Researcher: An arginine on a target loop stands out at this site on THEM4, an acyl-coenzyme A thioesterase from Brevibacterium.

Target: MALSEMDAFEALEALKKVKRDPEQVAAWSDMIYEFVRTQDLIARANPPVEEIRQITEHLRAINQSAEKYEADELHRLWRVSRSDKQRGQALLPKFTQTHKDDDGVFSVHLRFGAYYLGANRVVHGGAQALAFDEGLGYMIMASDQPYSRTAYIKTEFRAPTPVDVDLIMRGWIEKVDGRKTFVRGELVWEDTVCTTVEGLWIALKPGHR

Starting minibinder: MSRIESDGLSFEVDVEEVREGFAAVLGTLEIDGEEYLVDVIVYKTKDPNIAMVKVYFGDKELKPFKINLEEVN

In silico complex, binder last:
């Protein structure tokens, strides 16, 4: 266990500062799934004015409730879990069907709902970059590389990426040079490579006193 | 689903999911009688019977360790 190694004291102190309640995390996850469903429903909707006004009042009630529990970044529930069974945030689509082949090529499945529409049924380019940032970050976490942060992502849009279809994101580590991990990625619709990426993740330096 | 317990850490994972790539699950870590939720990433290595376990709390990565997939329930 990581607590039996040199970093155990620092990890333990961080854990003691931010206690997480399993029931709270599960309830948060259920709420986030509903929030994601709301995003897609609203993005596809054309309700009459009175219904829009009623939706506004519901949102105001939600805002009033959430405002009472404002917390600093460390204590927020947003992004509380990386689990594929729990969902802590709604910024990004959920990744499923995680696979890593014998050559280390990483893949996940994802779907962009209407909430991510740019125009003409095509996913917004920025949403694709967000997905690559998260997905290739998972690839790094599921590798022998230490925890790393994104230095850059360069995306090239080669074909339209449709909303509401099953997509495959592929990724691989191109090379490692000290603290630098150079990566490549692709977003694929059926047999079409819609978007490619090159990127750089940089490992955090070991703690110095 | 297989349950893994080590030094106060406890989590459940599908061994076949790990063999195909990785699994990301919630685990519990017991310290001084208190339970804390942690993120656990379990991923395969070149040895099909050995997986690496990484434990996260936010951006803090605890020291990783290996498990033998043939020795879990």
């Amino acid at each position: 266990m990581a607590l039996s190694e040199m970093d155990a004291f620092e990890a333990l102190e961080a854990l003691k500062k931010v206690k997480r309640d399993p029931e709270q995390v599960a309830a948060w996850s259920d709420m986030i799934y509903e929030f994601v469903r709301t995003q897609d429903l609203i993005a596809r909707a054309n309700p009459p004015v009175e219904e829009i006004r009623q939706i506004t009042e519901h949102l105001r009630a939600i805002n009033q409730s959430a405002e009472k529990y404002e917390a600093d970044e460390l204590h927020r529930l947003w992004r509380v879990s990386r689990s594929d069974k729990q969902r802590g945030q709604a910024l990004l689509p959920k990744f499923t069907q995680t696979h890593k082949d014998d050559d280390g090529v990483f893949s996940v499945h994802l779907r962009f709902g209407a909430y991510y529409l740019g125009a003409n049924r095509v996913v917004h380019g920025g949403a694709q970059a967000l997905a690559f940032d998260e997905g290739l970050g998972y690839m790094i976490m599921a590798s022998d590389q230490p925890y790393s942060r994104t230095a850059y992502i360069k995306t090239e849009f080669r074909a339209p990426t449709p909303v509401d279809v099953d997509l495959i994101m592929r990724g691989w580590i191109e090379k490692v040079d000290g603290r630098k991990t150079f990566v490549r990625g692709e977003l694929v619709w059926e047999d079409t490579v819609c978007t490619t990426v090159e990127g750089l993740w940089i490992a955090l330096k070991p703690g110095h006193r | 689903m297989s349950r893994i317990e080590s030094d106060g850490l406890s989590f459940e994972v599908d061994v076949e999911e790990v063999r195909e790539g990785f699994a990301a699950v919630l685990g519990t870590l017991e310290i001084d009688g208190e339970e804390y939720l942690v993120d656990v990433i379990v991923y395969k290595t070149k040895d099909p019977n050995i997986a690496m376990v990484k434990v996260y709390f936010g951006d803090k990565e605890l020291k990783p360790f290996k498990i033998n997939l043939e020795e879990v329930n």

Modeller: That is target R82, facing the binder's strands. All structures and outcomes here are predictions, and real binding may differ. Each mutant of the binder is compared with the incumbent, the best design so far.

Researcher: What does L26->I with I31->K do to affinity?

Modeller: It sharply reduces predicted affinity. These strand residues lie against target S81 and L12, and the mutant has no reliable pose. A charge beside leucine may be costly, but neither mutation is isolated.

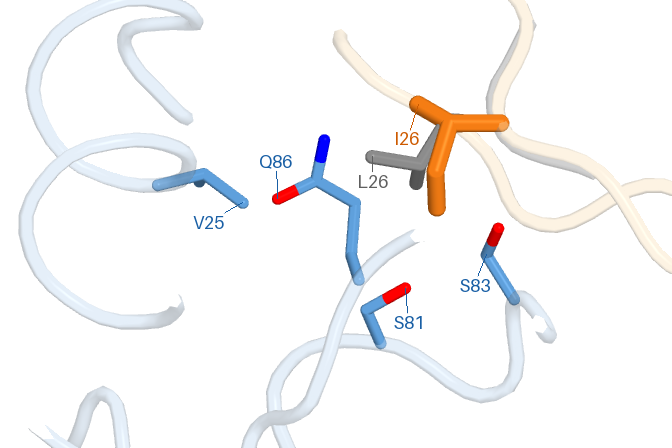
L26->I overlaid on the earlier pose near target S81 and Q86, with old side chains gray, new ones orange and target residues blue. In every panel, a dashed line is a polar contact in that particular model; the text counts only contacts that most of the models share.

Researcher: Good or bad for binding: A24->W with Y43->Q?

Modeller: Very bad, as modelled, with no dependable placement. A24 hydrogen-bonds through its backbone to target S83 and D84, where tryptophan may not fit. Glutamine removes the ring lying on target A142 and S143.

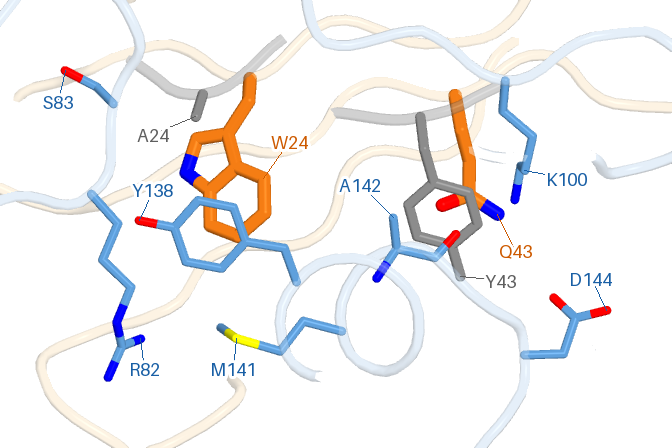
A24->W and Y43->Q near target S83, A142 and D144.

Researcher: Does K60->Q with P64->K reduce binding?

Modeller: No, predicted binding increases, and both carry forward. On the last strand, Q60 rests against target A11, where lysine had no steady contact. Position 64 makes none either way. The added packing may help, though contacts also shift elsewhere.

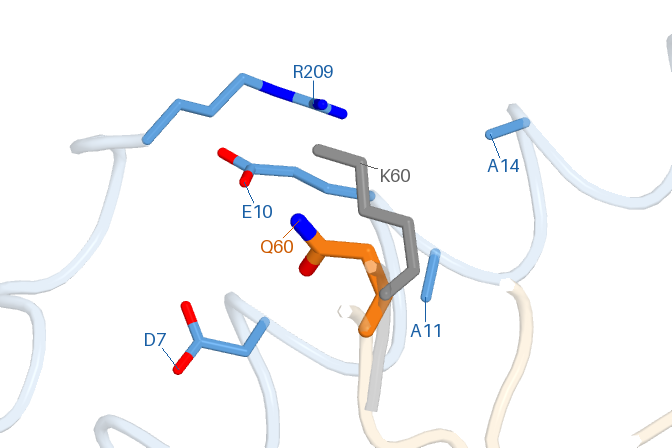
K60->Q near target E10, A11 and A14.

Researcher: Would swapping the incumbent for the K54->Y, D59->V mutant improve our hit?

Modeller: No, a large predicted setback, without a trustworthy pose. K54 reaches from its strand to the backbone of target M141, S143 and Q145, three hydrogen-bond partners tyrosine probably cannot serve together. Valine also cannot keep loop residue D59's salt bridge to target R149.

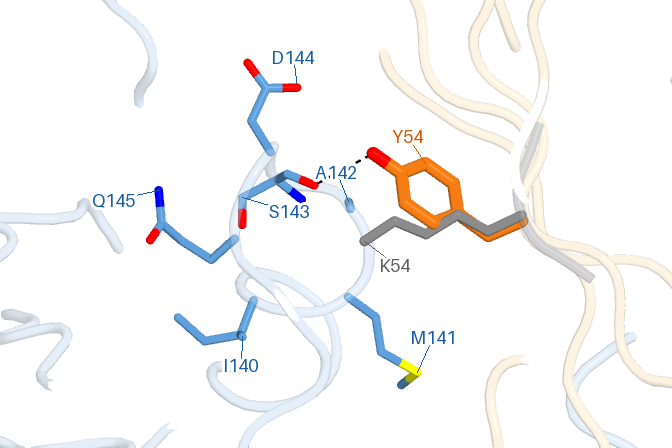
K54->Y near target M141, S143 and Q145.

Researcher: How do E17->Q and D59->T affect affinity?

Modeller: They leave predicted affinity about level, so the incumbent stays. In the binder's helix, Q17 replaces a like-charge encounter with target D84 by a hydrogen bond. T59 still touches target Y147 but loses the R149 bridge. The effects may cancel.

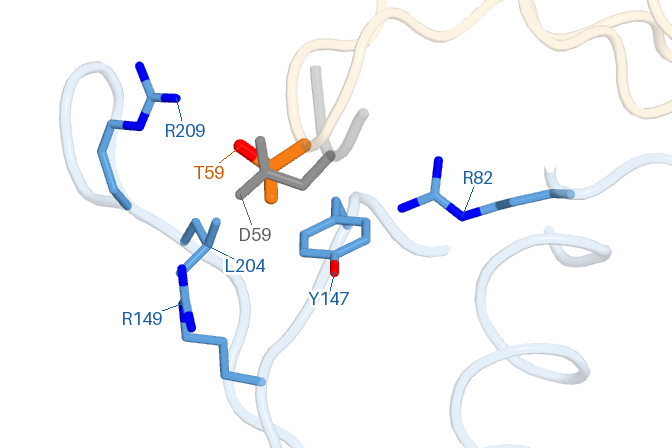
D59->T near target Y147 and R149.

Researcher: Is D39->S with E61->R good or bad?

Modeller: Very bad, the prediction says. On a central strand, D39 hydrogen-bonds to target S81 and grips R82 by both charge and backbone. Short, neutral serine only grazes R82. That loss probably outweighs the hydrogen bond to target S4 gained at position 61, previously almost uninvolved.

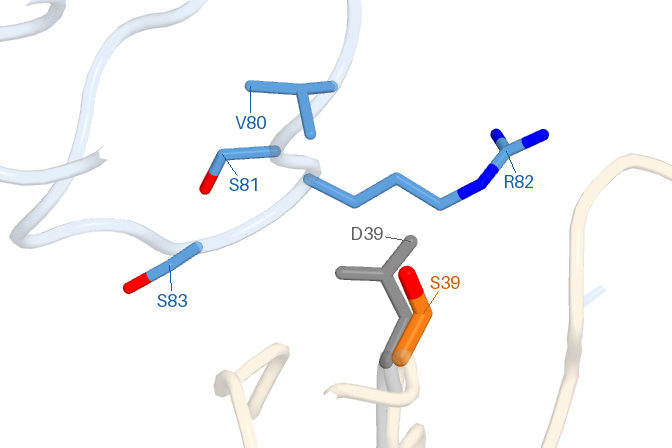
D39->S near target S81 and R82.

Researcher: Do I31->W and Y36->L reduce binding?

Modeller: Yes, greatly, as computed. Y36 extends from its strand across target L15, K16 and K19, while leucine reaches only K16. W31 keeps isoleucine's contact with target K16 and adds E13, apparently too little to compensate.

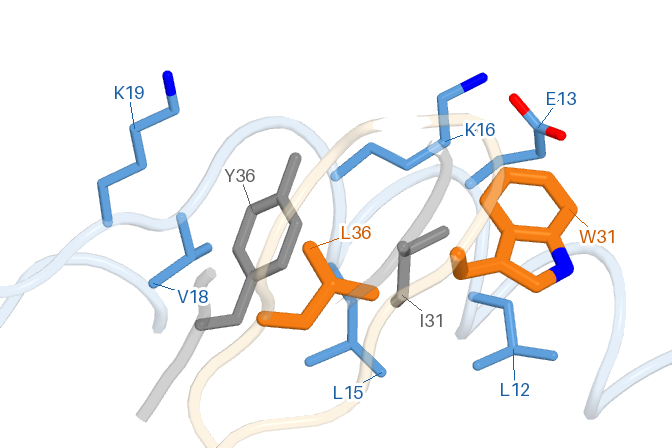
I31->W and Y36->L near target L15, K16 and K19.

Researcher: Would the A23->G, V25->Y mutant improve on the incumbent?

Modeller: No, it is a lateral change in the predictions and isn't kept. These strand positions only brush target D84 and S83. Glycine loses its slight contact, and the tyrosine ring adds nothing.

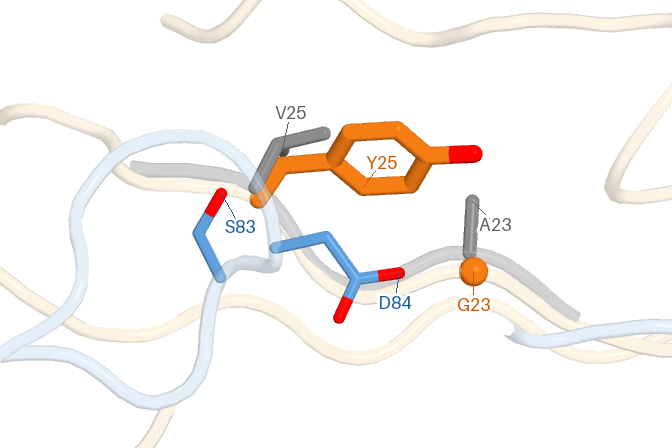
A23->G and V25->Y near target S83 and D84.

Researcher: What does A23->G with L62->W do to affinity?

Modeller: Expected affinity falls steeply. L62, on the last strand, sits against target A11 and L12, whereas tryptophan finds no stable contact. Since G23 was just tolerated, the larger ring is the likelier cause.

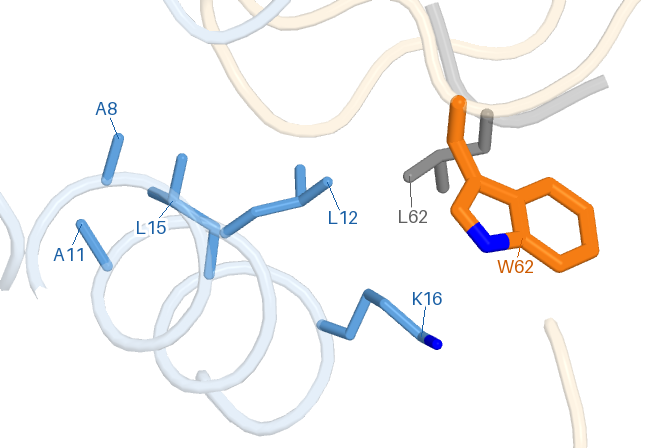
L62->W near target A11 and L12.

Researcher: Good or bad: L26->Q with L37->I?

Modeller: Bad, by prediction. Glutamine gives up leucine's snug contact with target S81 and Q86. On another strand, I37 retains target R20 and P22 and adds V25, so position 26 looks more responsible.

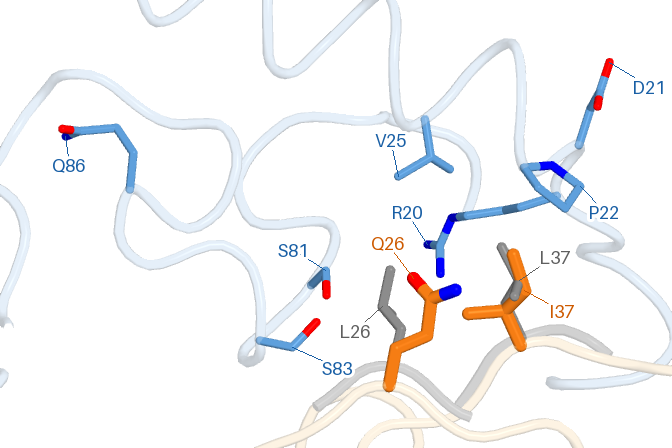
L26->Q and L37->I near target P22, V25, S81 and Q86.

Researcher: Does E34->P with I41->L weaken binding?

Modeller: Yes, modelled binding weakens. Proline removes E34's salt bridge to target K19 and may strain the strand. Further along it, leucine keeps target Y138 and M141 but misses A142, which isoleucine reaches. Either could matter.

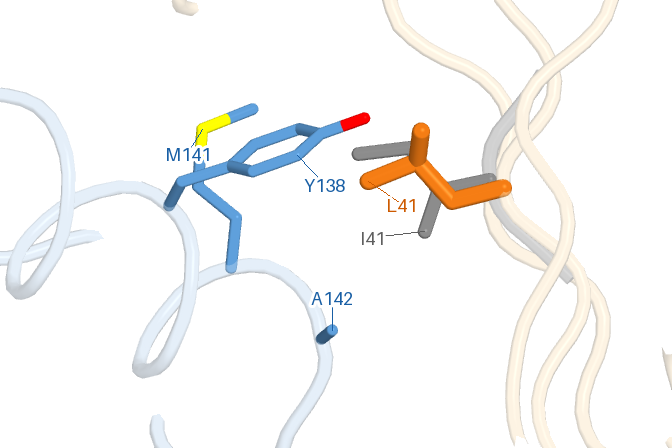
I41->L near target Y138, M141 and A142.

Researcher: Would a mutant with Y43->L, Y56->V and F57->Y be an improvement?

Modeller: No, a major predicted setback, with no credible pose. Three strand aromatics change together. Y43 hydrogen-bonds to target S143 and D144, Y56 covers M141, and F57 nestles among target A14, L15, V18 and L74, a greasy patch that may disfavor a hydroxyl.

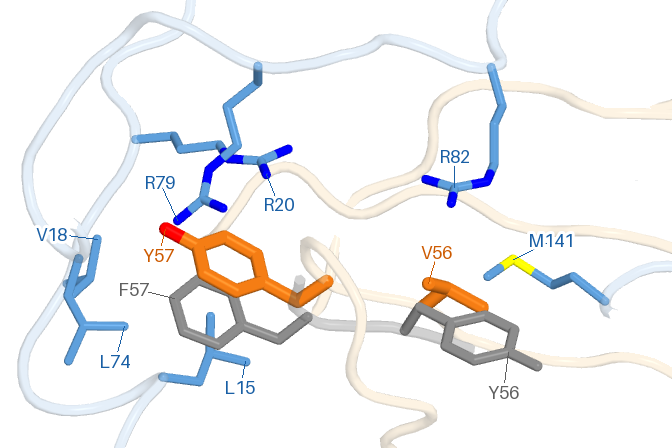
Y56->V and F57->Y near target L15, V18, L74 and M141.

Researcher: What happens to affinity with F22->S, A24->S and E35->D?

Modeller: Predicted affinity rises, giving a new incumbent. S22 trades phenylalanine's packing on target T98, F106, Y138 and A142 for a hydrogen bond to Y138. On the same strand, S24 bonds to target R82 and S83 instead of D84. Position 35 still skims target K19. The contacts don't clearly explain the gain.

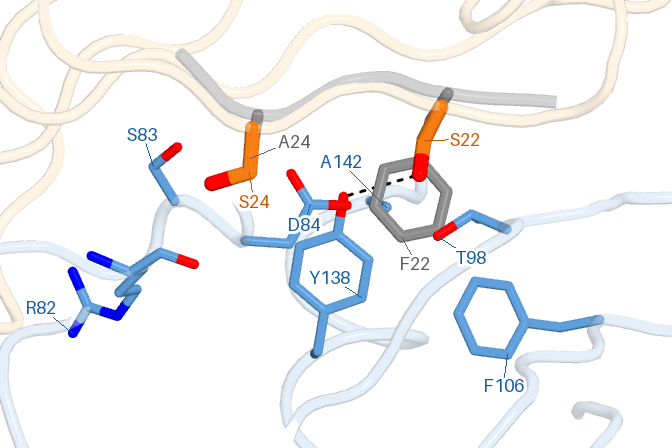
F22->S and A24->S near target R82, F106 and Y138.

Researcher: Good or bad for binding: Y36->R with Y43->M?

Modeller: Very bad, as computed. R36 gains a hydrogen bond to target L15's backbone but loses K16, and brings positive charge near target lysines. M43 keeps the packing on target A142 and S143 but neither of tyrosine's hydrogen bonds.

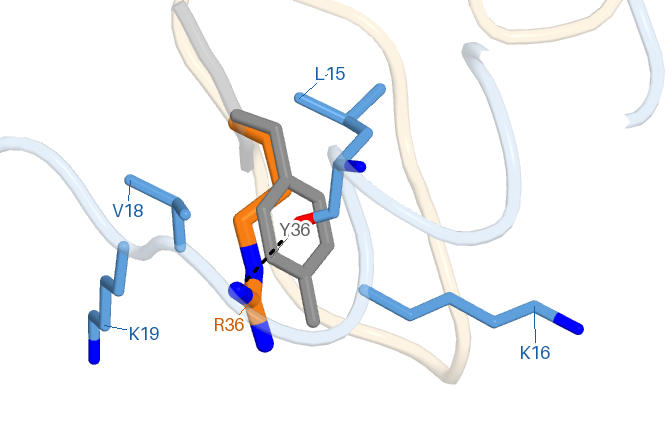
Y36->R near target L15, K16 and K19.

Researcher: Do S22->A and S24->A reduce binding?

Modeller: No, it is predicted to increase, and both are kept. A24 recovers its backbone hydrogen bonds with target D84. A22 gives up the bond to target Y138 and touches it only lightly. Restored backbone pairing may be the benefit, with position 22 needing little contact.

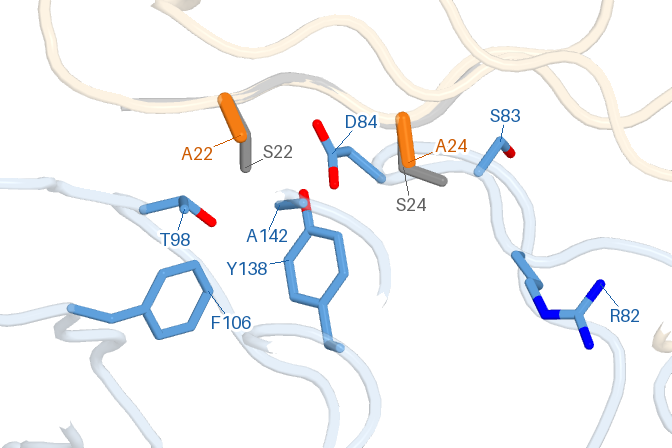
S22->A and S24->A near target D84, T98 and Y138.

Researcher: Would switching to Y43->N with Q60->L improve our hit?

Modeller: No, a modelled setback. Asparagine packs and hydrogen-bonds at target A142 but lets go of S143 and D144. L60 meets target A11 as glutamine does, which points toward the missing tyrosine.

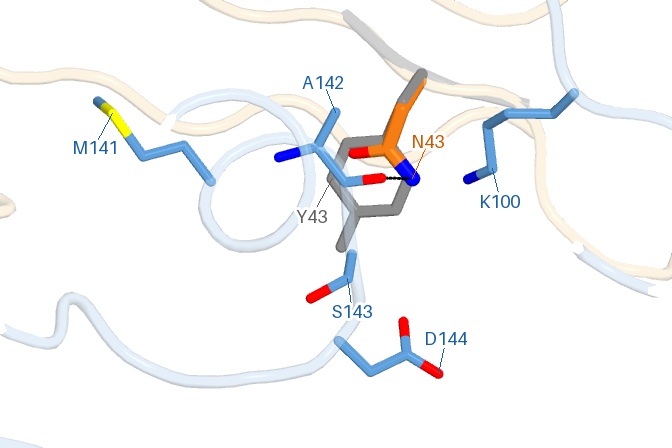
Y43->N near target A142, S143 and D144.

Researcher: What do E34->D, Y43->E and D59->E do to affinity?

Modeller: They cut predicted affinity heavily. D34 and E59 preserve the bridges to target K19 and R149. E43 gains one to target K100 but loses tyrosine's hydrogen bonds and puts negative charge beside target D144, the probable cost.

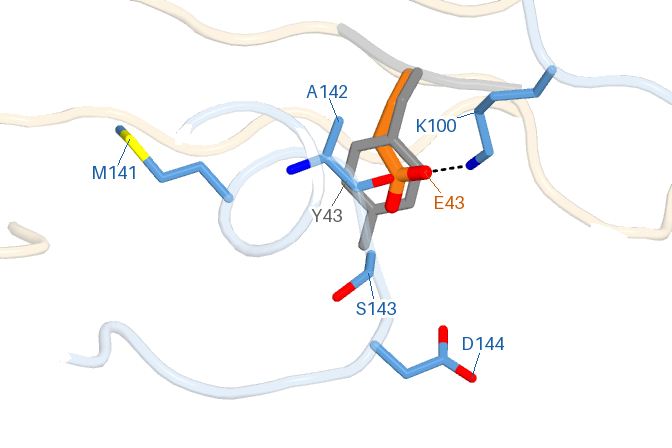
Y43->E near target K100, A142 and D144.

Researcher: Good or bad: D35->W, Y36->L and Q60->R?

Modeller: Bad, in the prediction. W35 loses a faint contact with target K19, and L36 holds only L15, releasing K16 and K19. R60 keeps target A11 and adds hydrogen bonds to the backbone of L3 and M6, seemingly not enough to offset the lost ring.

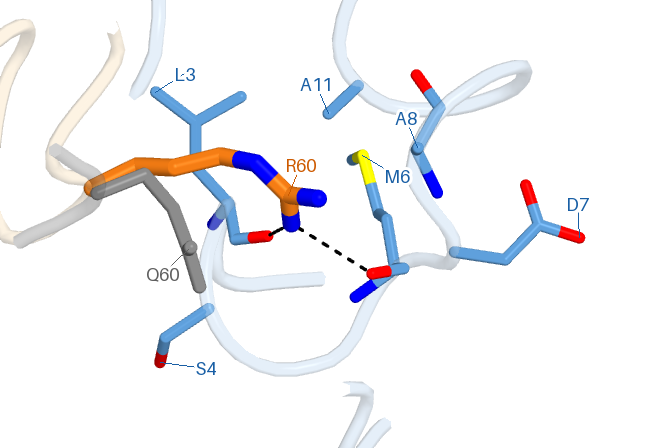
Q60->R near target L3, M6 and A11.

Researcher: Which design is best overall?

Modeller: The one carrying F22->A, E35->D, K60->Q and P64->K, with alanine restored at 24. Its predicted binding is far better than the start's, and its pose is confident.

Final minibinder: MSRIESDGLSFEVDVEEVREGAAAVLGTLEIDGEDYLVDVIVYKTKDPNIAMVKVYFGDQELKKFKINLEEVN

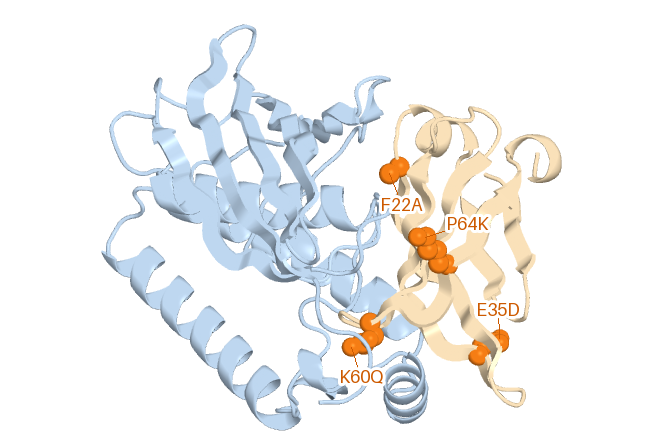
The final complex, target pale blue and binder pale orange, with side chains that differ from the start as orange spheres.

Researcher: What does this target want from a binder?

Modeller: The predictions favor an aspartate at binder position 39 for target R82, a lysine at 54 for the backbone around target S143, and an acid at 34 for target K19. They favor tyrosine at 43, both packing and hydrogen-bonding, and at 36, spanning target L15 to K19. Every mutant replacing either tyrosine fares worse, though always alongside other mutations.

Hydrophobic contact comes from binder L26, I41, Y56, F57 and L62, with Q60 beside target A11. Alanine suits 22 and 24, the latter pairing its backbone with target D84. The predictions argue against tryptophan at 24 or 62, trimming the side chain at 39, and an acid at 43 next to target D144.